Design review of a minibinder against a DUF4031 domain-containing protein

The starting design is a helical minibinder of 88 residues that lays its first and third helices against a DUF4031 domain-containing protein. Every structure and effect described here comes from computational prediction, and none is measured.

Target sequence, which may be one domain of the protein: MSVYVDRAKVPFKGQEWCHLMADTLEELHHFAQMLEIDARLFHRSASYPHYDITLQMRVMAIAYGAIDADRKTIIACGKKLKLQLNQSL

Starting binder sequence: SKAEEKAMRAYLRKMMRVERIYVKKIEKAKNKKEAKKILRRFERVARRILRRFLTNQNIKDKRFRKAAKEVMELAIEIVRRAAKRKKN

The predicted pose of the binder on its target:
């Protein structure tokens, strides 16, 4: 079971941001809580369920075992998460 | 270890906080010469924060040591970009 970070660099409020995802929503939330990422940074309704994290947090996520994933991996992971979110409802 | 993980989170918060302080100092600088002095001061402060973190917390995990250095380097680059945007 794995957690992933993508390679986005989205500028917002003076920071650059990327996305944190995981194979399951439970793993995603557990990993985010371990890093003390604000729950308000979780977005479930856009393209794919994810947390927005700064590039500084991206470095920390990788140190904690997150995988630096390419775009194909991120898209596949996001589709699985979205399916899980819809099924649990 | 959990102690190293807690120390890493505290280090990240401190480095990001100090980074933001110095970006604001550069934004208030009168000219590029002053901004470069502020950048050089931040570089010294950031390296000291990393050195103290690695030494005082006895961080042995290679992943955490590498990540701590990369976080510092990213902070310095962010402040350097702010200094380069300064006019005059």
């Amino acid at each position: 079971m794995s957690v992933y970070v993508d390679r986005a660099k989205v500028p917002f409020k003076g920071q650059e941001w990327c996305h944190l995802m995981a194979d399951t929503l439970e793993e995603l939330h557990h990993f985010a809580q371990m890093l003390e990422i604000d729950a308000r940074l979780f977005h479930r309704s856009a393209s794919y369920p994810h947390y927005d994290i700064t590039l500084q947090m991206r470095v920390m996520a990788i140190a904690y075992g997150a995988i630096d994933a390419d775009r194909k991996t991120i898209i596949a992971c996001g589709k699985k998460l979205k399916l899980q979110l819809n099924q649990s409802l | 270890s959990k102690a190293e993980e807690k120390a890493m989170r505290a280090y990240l918060r401190k480095m990001m906080r100090v980074e933001r302080i110095y970006v604001k100092k550069i934004e208030k600088a009168k000219n590029k010469k002053e901004a470069k002095k502020i950048l050089r001061r931040f570089e010294r402060v950031a390296r000291r924060i990393l050195r103290r973190f690695l030494t005082n917390q006895n961080i042995k995990d290679k992943r955490f040591r590498k990540a701590a250095k990369e976080v510092m380097e990213l902070a310095i680059e962010i402040v350097r970009r702010a200094a380069k945007r300064k006019k005059n």

The site centres on a largely hydrophobic helical stretch of the target, from Leu55 to Tyr64. From the binder's first helix, Glu5 meets target Tyr64, Met8 rests on target Met60, and Leu12 lies against target Met57 and Met60. From the third helix, Phe64 covers target Ala63, Glu70 and Val71 meet target Val59, with Val71 also reaching Met60, and Leu74 sits against target Leu55 and Gln56. Polar contacts border this patch: binder Arg9 and Arg13 form salt bridges with target Glu36 in a loop, binder Glu19 hydrogen-bonds to target Gln56, and binder Arg81 pairs with target Glu16 on a strand.

Trial 1 changes binder Lys33 to Arg and is predicted to be harmless. The position is on the second helix, and neither side chain keeps up any contact with the target. One positive charge replaces another away from the interface, and the starting design remains the current lead.

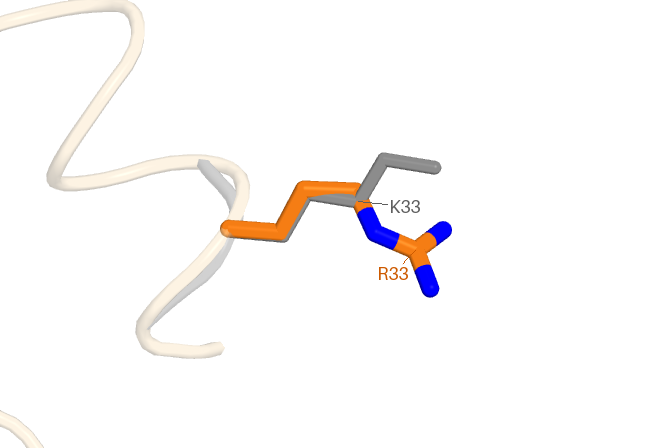
Lys33 to Arg, with the old binder laid onto the new pose, the old side chain gray and the new one orange; target residues, blue in close-ups, are too distant to be drawn here. Throughout, dashed lines are the polar contacts of just the one model drawn; the discussion ignores those that don't recur across predictions.

Trial 2 combines Phe64 to Leu with Ala67 to Ile on the binder's third helix, and the modelled interaction gets weaker. In the current lead, Phe64 rests on target Ala63, while Ala67 only grazes target Val59 and Ala63. The variant cannot be placed reliably, so its contacts are unknown. Lost aromatic surface or crowding by the branched isoleucine could be responsible, and neither substitution is kept.

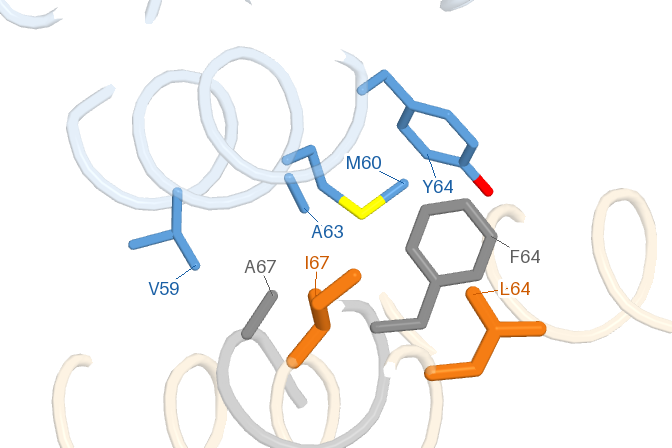
Phe64 to Leu and Ala67 to Ile, with target Val59, Met60, Ala63 and Tyr64.

In trial 3, binder Lys14 to Ala leaves the modelled interaction about the same. Although it sits on the first helix beside Arg13, this residue has no lasting contact with the target in either form. The long side chain appears dispensable, but removing it brings no gain, and the lysine stays.

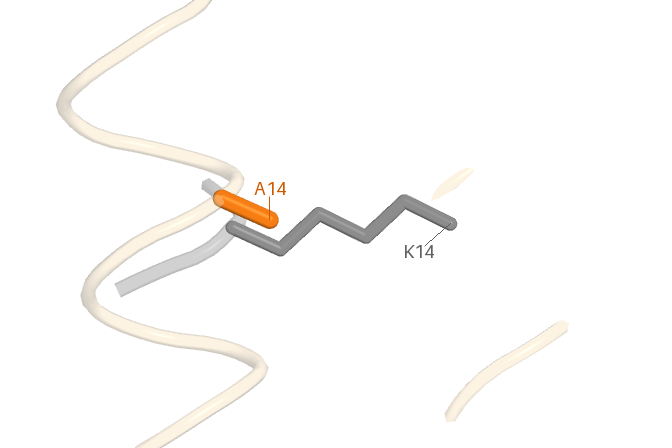
Lys14 to Ala, with no target residue near enough to be drawn.

Trial 4 makes two binder substitutions, Glu19 to Gln and Leu39 to Tyr, and the modelled interaction gets much stronger. On the first helix, Gln19 hydrogen-bonds to target Gln56 just as the glutamate does. Position 39, on the second helix, stays off the interface before and after, and binder Leu12 loses its contact with target Met57.

These contacts do not explain so large a gain. A neutral amide can both donate and accept hydrogen bonds and costs less to bury than a carboxylate, which may suit this spot, but Tyr39 could also act through the binder's own fold. The credit belongs to the pair, and both go forward in the current lead.

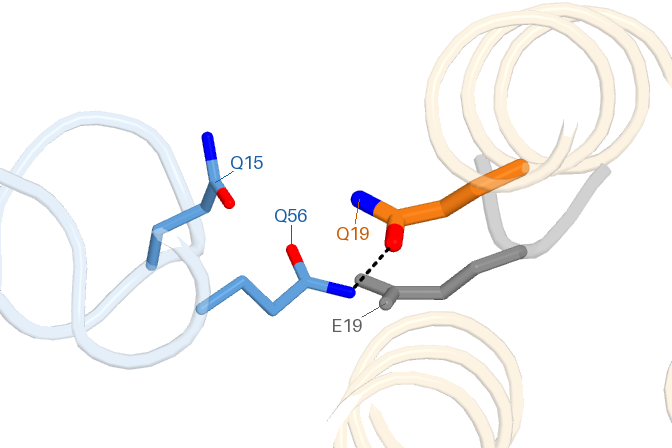
Glu19 to Gln, with target Gln15 and Gln56.

Trial 5, binder Phe64 to Tyr, is predicted to be very harmful. The phenylalanine in the current lead lies against both Ala63 and Tyr64 of the target, whereas the new ring keeps only target Tyr64. Binder Glu5 also loses its backbone hydrogen bond with target Tyr64, and binder Val71 comes away from target Met60, although binder Arg9 gains a hydrogen bond to the backbone of target Met34. The added hydroxyl may fit poorly in this nonpolar spot and shift both helices. Phe64 is retained.

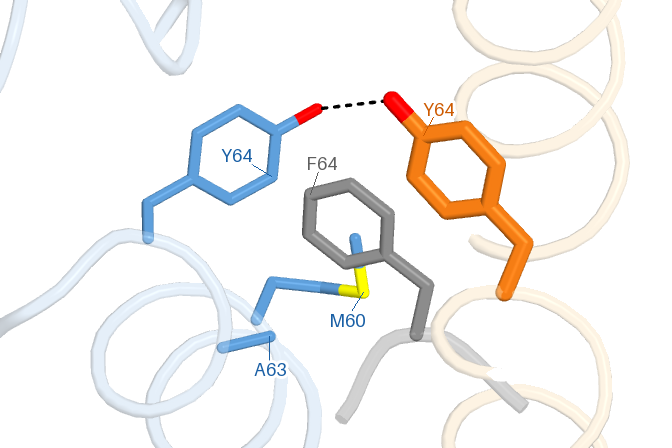
Binder Phe64 to Tyr, with target Met60, Ala63 and Tyr64.

Trial 6 pairs Glu5 to Phe with Gln19 to Met on the binder's first helix, a combination predicted to be harmful. Phe5 keeps both the packing and the backbone hydrogen bond that Glu5 has with target Tyr64. Met19 only brushes target Gln15 and Gln56, and the hydrogen bond to Gln56 is gone. That loss is the more visible explanation, though the two effects cannot be separated. Both substitutions are dropped.

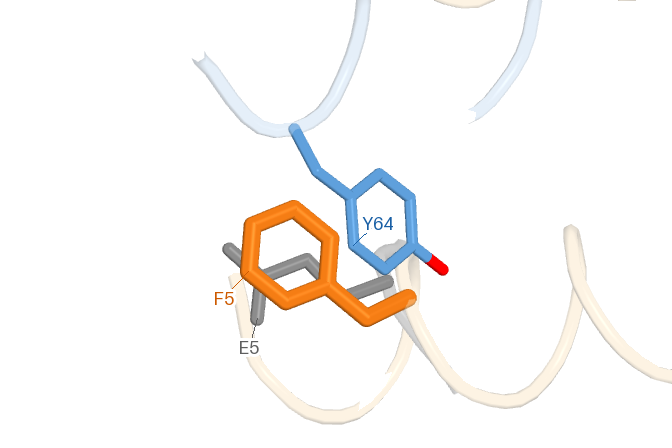
Glu5 to Phe, with target Tyr64.

With binder Val71 to Glu in trial 7, the modelled interaction gets much weaker. Val71 sits on the third helix in the middle of the interface, against target Val59 and Met60, and has a backbone hydrogen bond with target Gln56. The prediction finds no dependable arrangement for the variant. A charge pressed against those hydrophobic side chains would probably give up its water with little in return, and the valine stays.

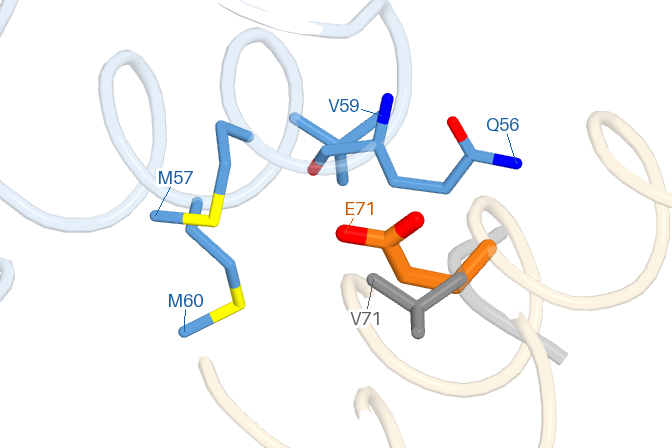
Val71 to Glu, with target Gln56, Met57, Val59 and Met60.

Trial 8 changes binder Leu74 to Ser and is predicted to be very harmful. One turn along the third helix from Val71, the leucine covers target Leu55 and Gln56. With serine, the binder's position on the target becomes uncertain. A short polar side chain presumably cannot supply the reach or the nonpolar surface needed here, so the current lead keeps Leu74.

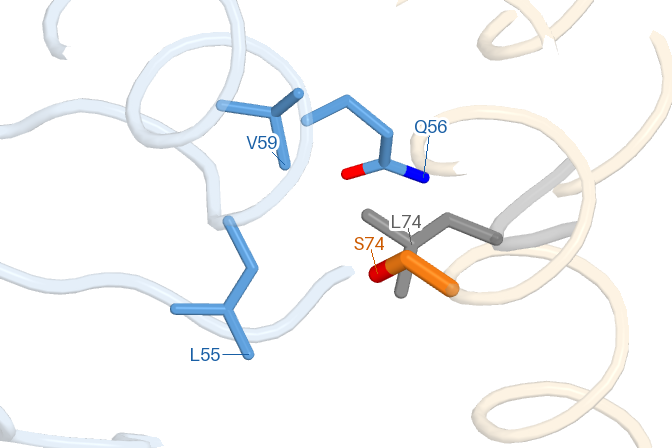
Leu74 to Ser, with target Leu55, Gln56 and Val59.

In trial 9, binder Ala67 to Lys makes the modelled interaction much weaker. The alanine has only glancing contact with target Val59 and Ala63, and the lysine variant yields no trustworthy complex. Light contact need not mean spare room: a small residue may be what lets the third helix approach the target. That reading also fits the isoleucine in trial 2, although it comes with a second substitution. Ala67 is retained.

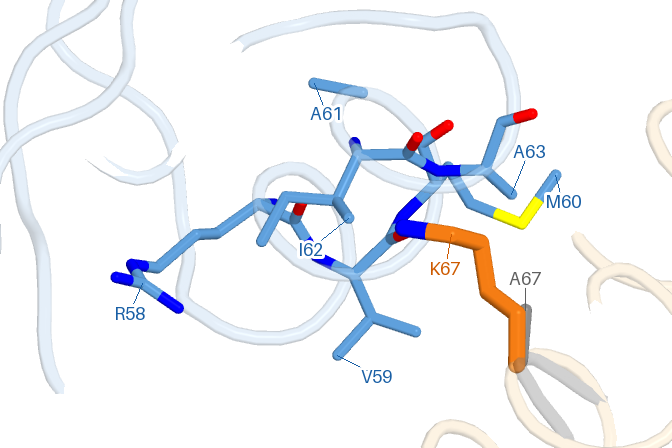
Ala67 to Lys, with the variant laid onto the earlier design's pose beside target Arg58, Val59, Met60, Ala61, Ile62 and Ala63.

Trial 10, binder Ile78 to Val, is predicted to be helpful. Both residues lie against target Gln15, where the far end of the third helix meets a target strand. Valine keeps the branched hydrophobic shape with one carbon fewer and may fit more comfortably, but the unchanged contact does not establish a reason. Val78 joins Gln19 and Tyr39 in the current lead.

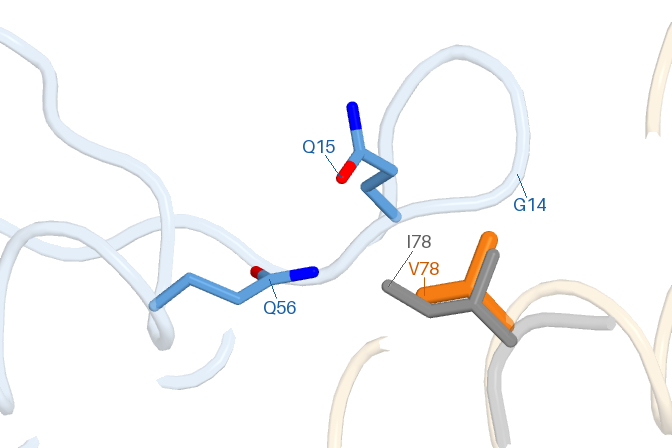
Ile78 to Val, with target Gly14, Gln15 and Gln56.

Trial 11 changes binder Gln19 to Ile, and the modelled interaction gets much weaker. In the current lead, Gln19 hydrogen-bonds to both Gln15 and Gln56 of the target, linking a strand to a helix. Isoleucine's side chain can make neither bond, and the variant has no reliable placement. Together with the methionine in trial 6, this suggests that the position needs a polar group able to reach those glutamines. Gln19 stays.

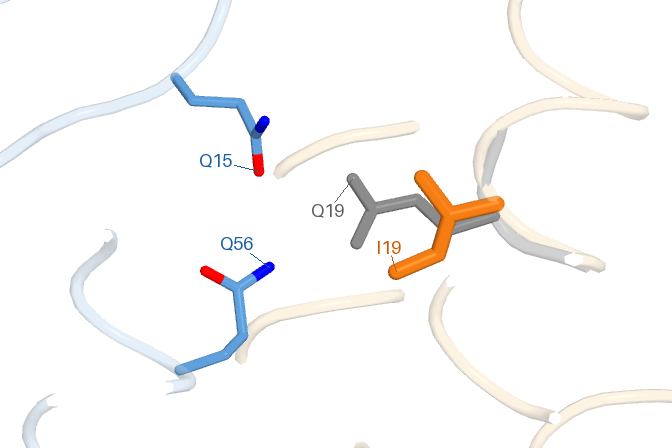
Gln19 to Ile, with the variant laid onto the earlier design's pose beside target Gln15 and Gln56.

Trial 12 combines binder Arg9 to Val with Leu74 to Lys and is predicted to be very harmful. Arg9 lies along target Leu35 and Glu36 and forms a salt bridge with the latter, whereas Val9 meets target Ile62. Lys74 leaves the leucine's place at target Leu55 and Gln56 and just reaches target Glu36. Binder Met16 and Val71 lose target Gln56, and binder Val78 loses target Gln15. Such different partners suggest that the whole binder has shifted. Losing Leu74 could be enough, given trial 8, but neither substitution is isolated here and neither is kept.

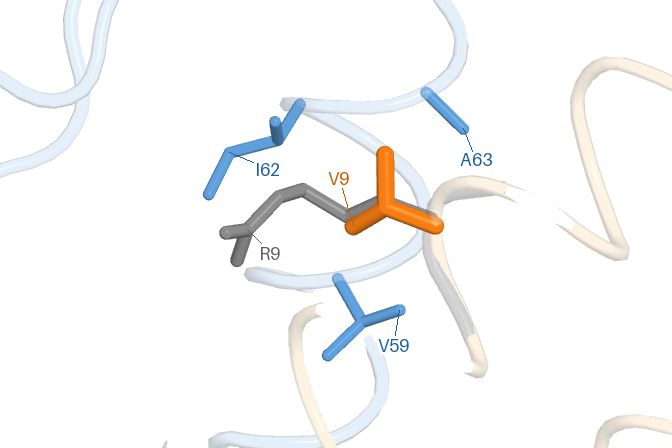
Arg9 to Val, with the old binder laid onto the new pose beside target Val59, Ile62 and Ala63.

Binder Gln57 to Gly, in trial 13, is predicted to be harmless. This second-helix position has no persistent target contact with either residue. Elsewhere, binder Leu12 regains its contact with target Met57, without an appreciable benefit. Glycine often loosens a helix but seems tolerated here, and the current lead is unchanged.

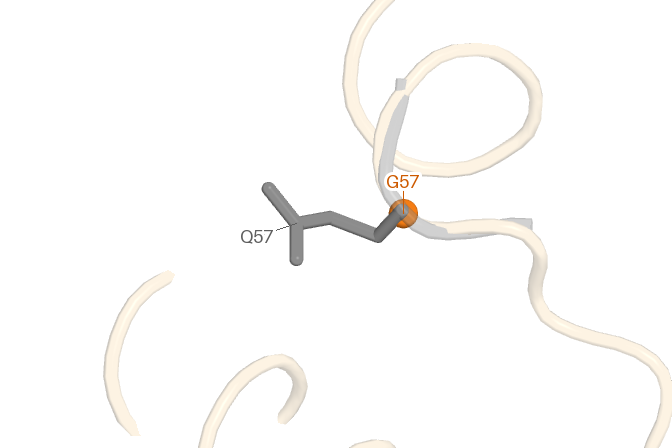
Binder Gln57 to Gly, with no target residue close enough to be shown.

Trial 14 brings binder Arg9 to Leu together with Arg63 to Asp, and the modelled interaction gets weaker. Leu9 still lies against target Leu35 and Glu36 and adds target Tyr64, but cannot form the salt bridge. On the third helix, Arg63 hydrogen-bonds to the backbone of target Ala63, while Asp63 makes no lasting contact. Binder Arg13 gains a hydrogen bond to the backbone of target Glu36, and binder Val78 loses target Gln15. Either missing arginine, or the new negative charge, could account for the decline, and both arginines stay.

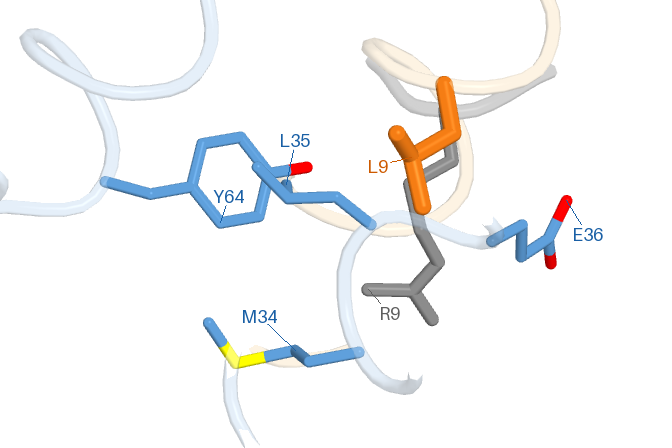
Arg9 to Leu, with target Met34, Leu35, Glu36 and Tyr64.

In trial 15, binder Arg63 to Lys leaves the modelled interaction essentially unchanged. The hydrogen bond to the backbone of target Ala63 gives way to a faint touch on that residue. The bond therefore seems to matter little, at least while the positive charge remains, and its loss alone is unlikely to explain trial 14. The current lead keeps Arg63.

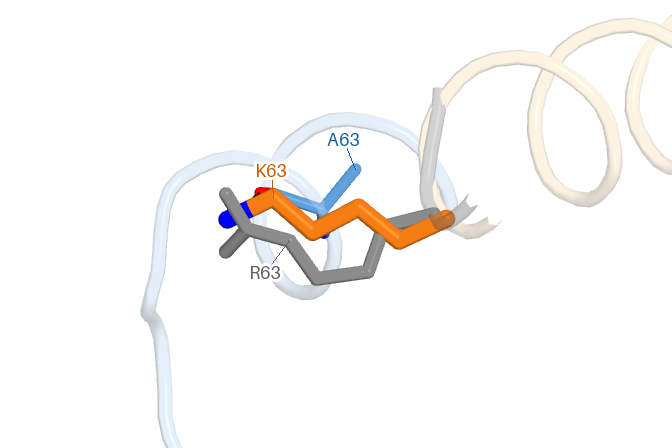
Binder Arg63 to Lys, with target Ala63.

Trial 16 changes binder Leu12 to Phe and is predicted to be very helpful. In the current lead, this first-helix leucine reaches only target Met60, whereas the phenylalanine spans target Gln56, Met57 and Met60. Flexible, sulfur-containing methionine side chains fit well against aromatic rings, and the larger residue probably fills space that leucine leaves open. Binder Val71 loses its contact with target Gln56, apparently an affordable trade. Phe12 is carried forward.

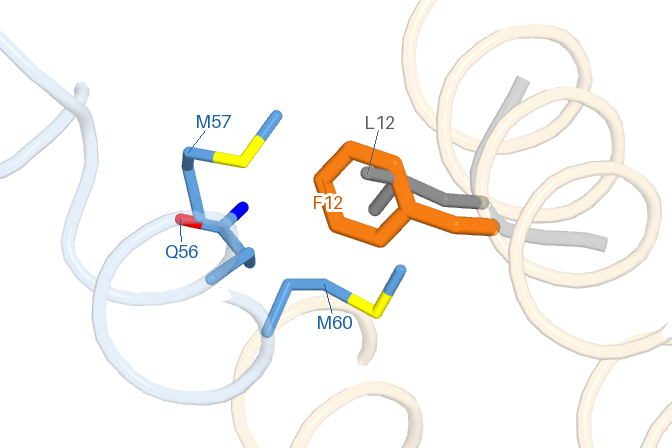
Leu12 to Phe, with target Gln56, Met57 and Met60.

Trial 17, binder Arg13 to Tyr, is predicted to be harmless. The arginine's salt bridge with target Glu36 disappears, but the tyrosine rests against Glu36 and hydrogen-bonds to the backbone of target Leu35 and Glu36. Binder Arg9 also gains contact with target Leu35. One way of holding the loop seems to compensate for the other, and the current lead keeps Arg13.

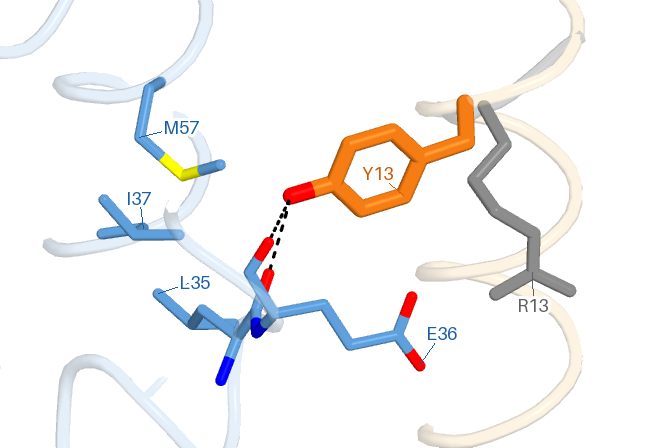
Arg13 to Tyr, with target Leu35, Glu36, Ile37 and Met57.

The best design overall is the one from trial 16, carrying Leu12 to Phe, Glu19 to Gln, Leu39 to Tyr and Ile78 to Val. Its modelled interaction is much stronger than that of the starting design, and its interface is predicted with confidence.

Final binder sequence: SKAEEKAMRAYFRKMMRVQRIYVKKIEKAKNKKEAKKIYRRFERVARRILRRFLTNQNIKDKRFRKAAKEVMELAIEVVRRAAKRKKN

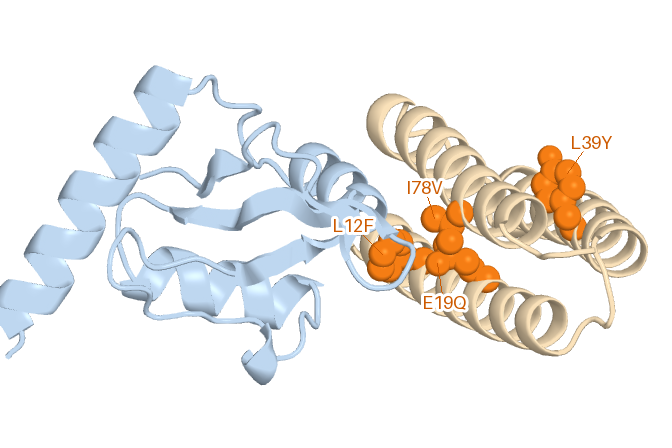
The whole final complex, with the target pale blue, the binder pale orange and the side chains that differ from the start as orange spheres.

The predictions favor a binder that covers the target's Leu55 to Tyr64 stretch with closely fitted hydrophobic side chains. On the binder, that means phenylalanine at position 12 against target Met57 and Met60, phenylalanine at 64 against target Ala63 and Tyr64, valine at 71 against target Val59, and leucine at 74 against target Leu55 and Gln56. They also favor a small residue at binder position 67, and valine over isoleucine at 78.

At the polar border, the predictions favor glutamine at binder position 19, bonded to target Gln15 and Gln56, although its advantage over glutamate is seen only alongside Tyr39. There is more freedom at binder position 13, where arginine or tyrosine can engage target Glu36, and at 63, which accepts arginine or lysine. Binder Arg9 is replaced only in paired substitutions, so its own importance is unsettled, while the changes at 14, 33 and 57 make little difference. What the predictions disfavor in the binder is a hydroxyl on the ring at 64, bulk at 67, a negative charge at 71, a short polar residue at 74 and a hydrophobic replacement at 19.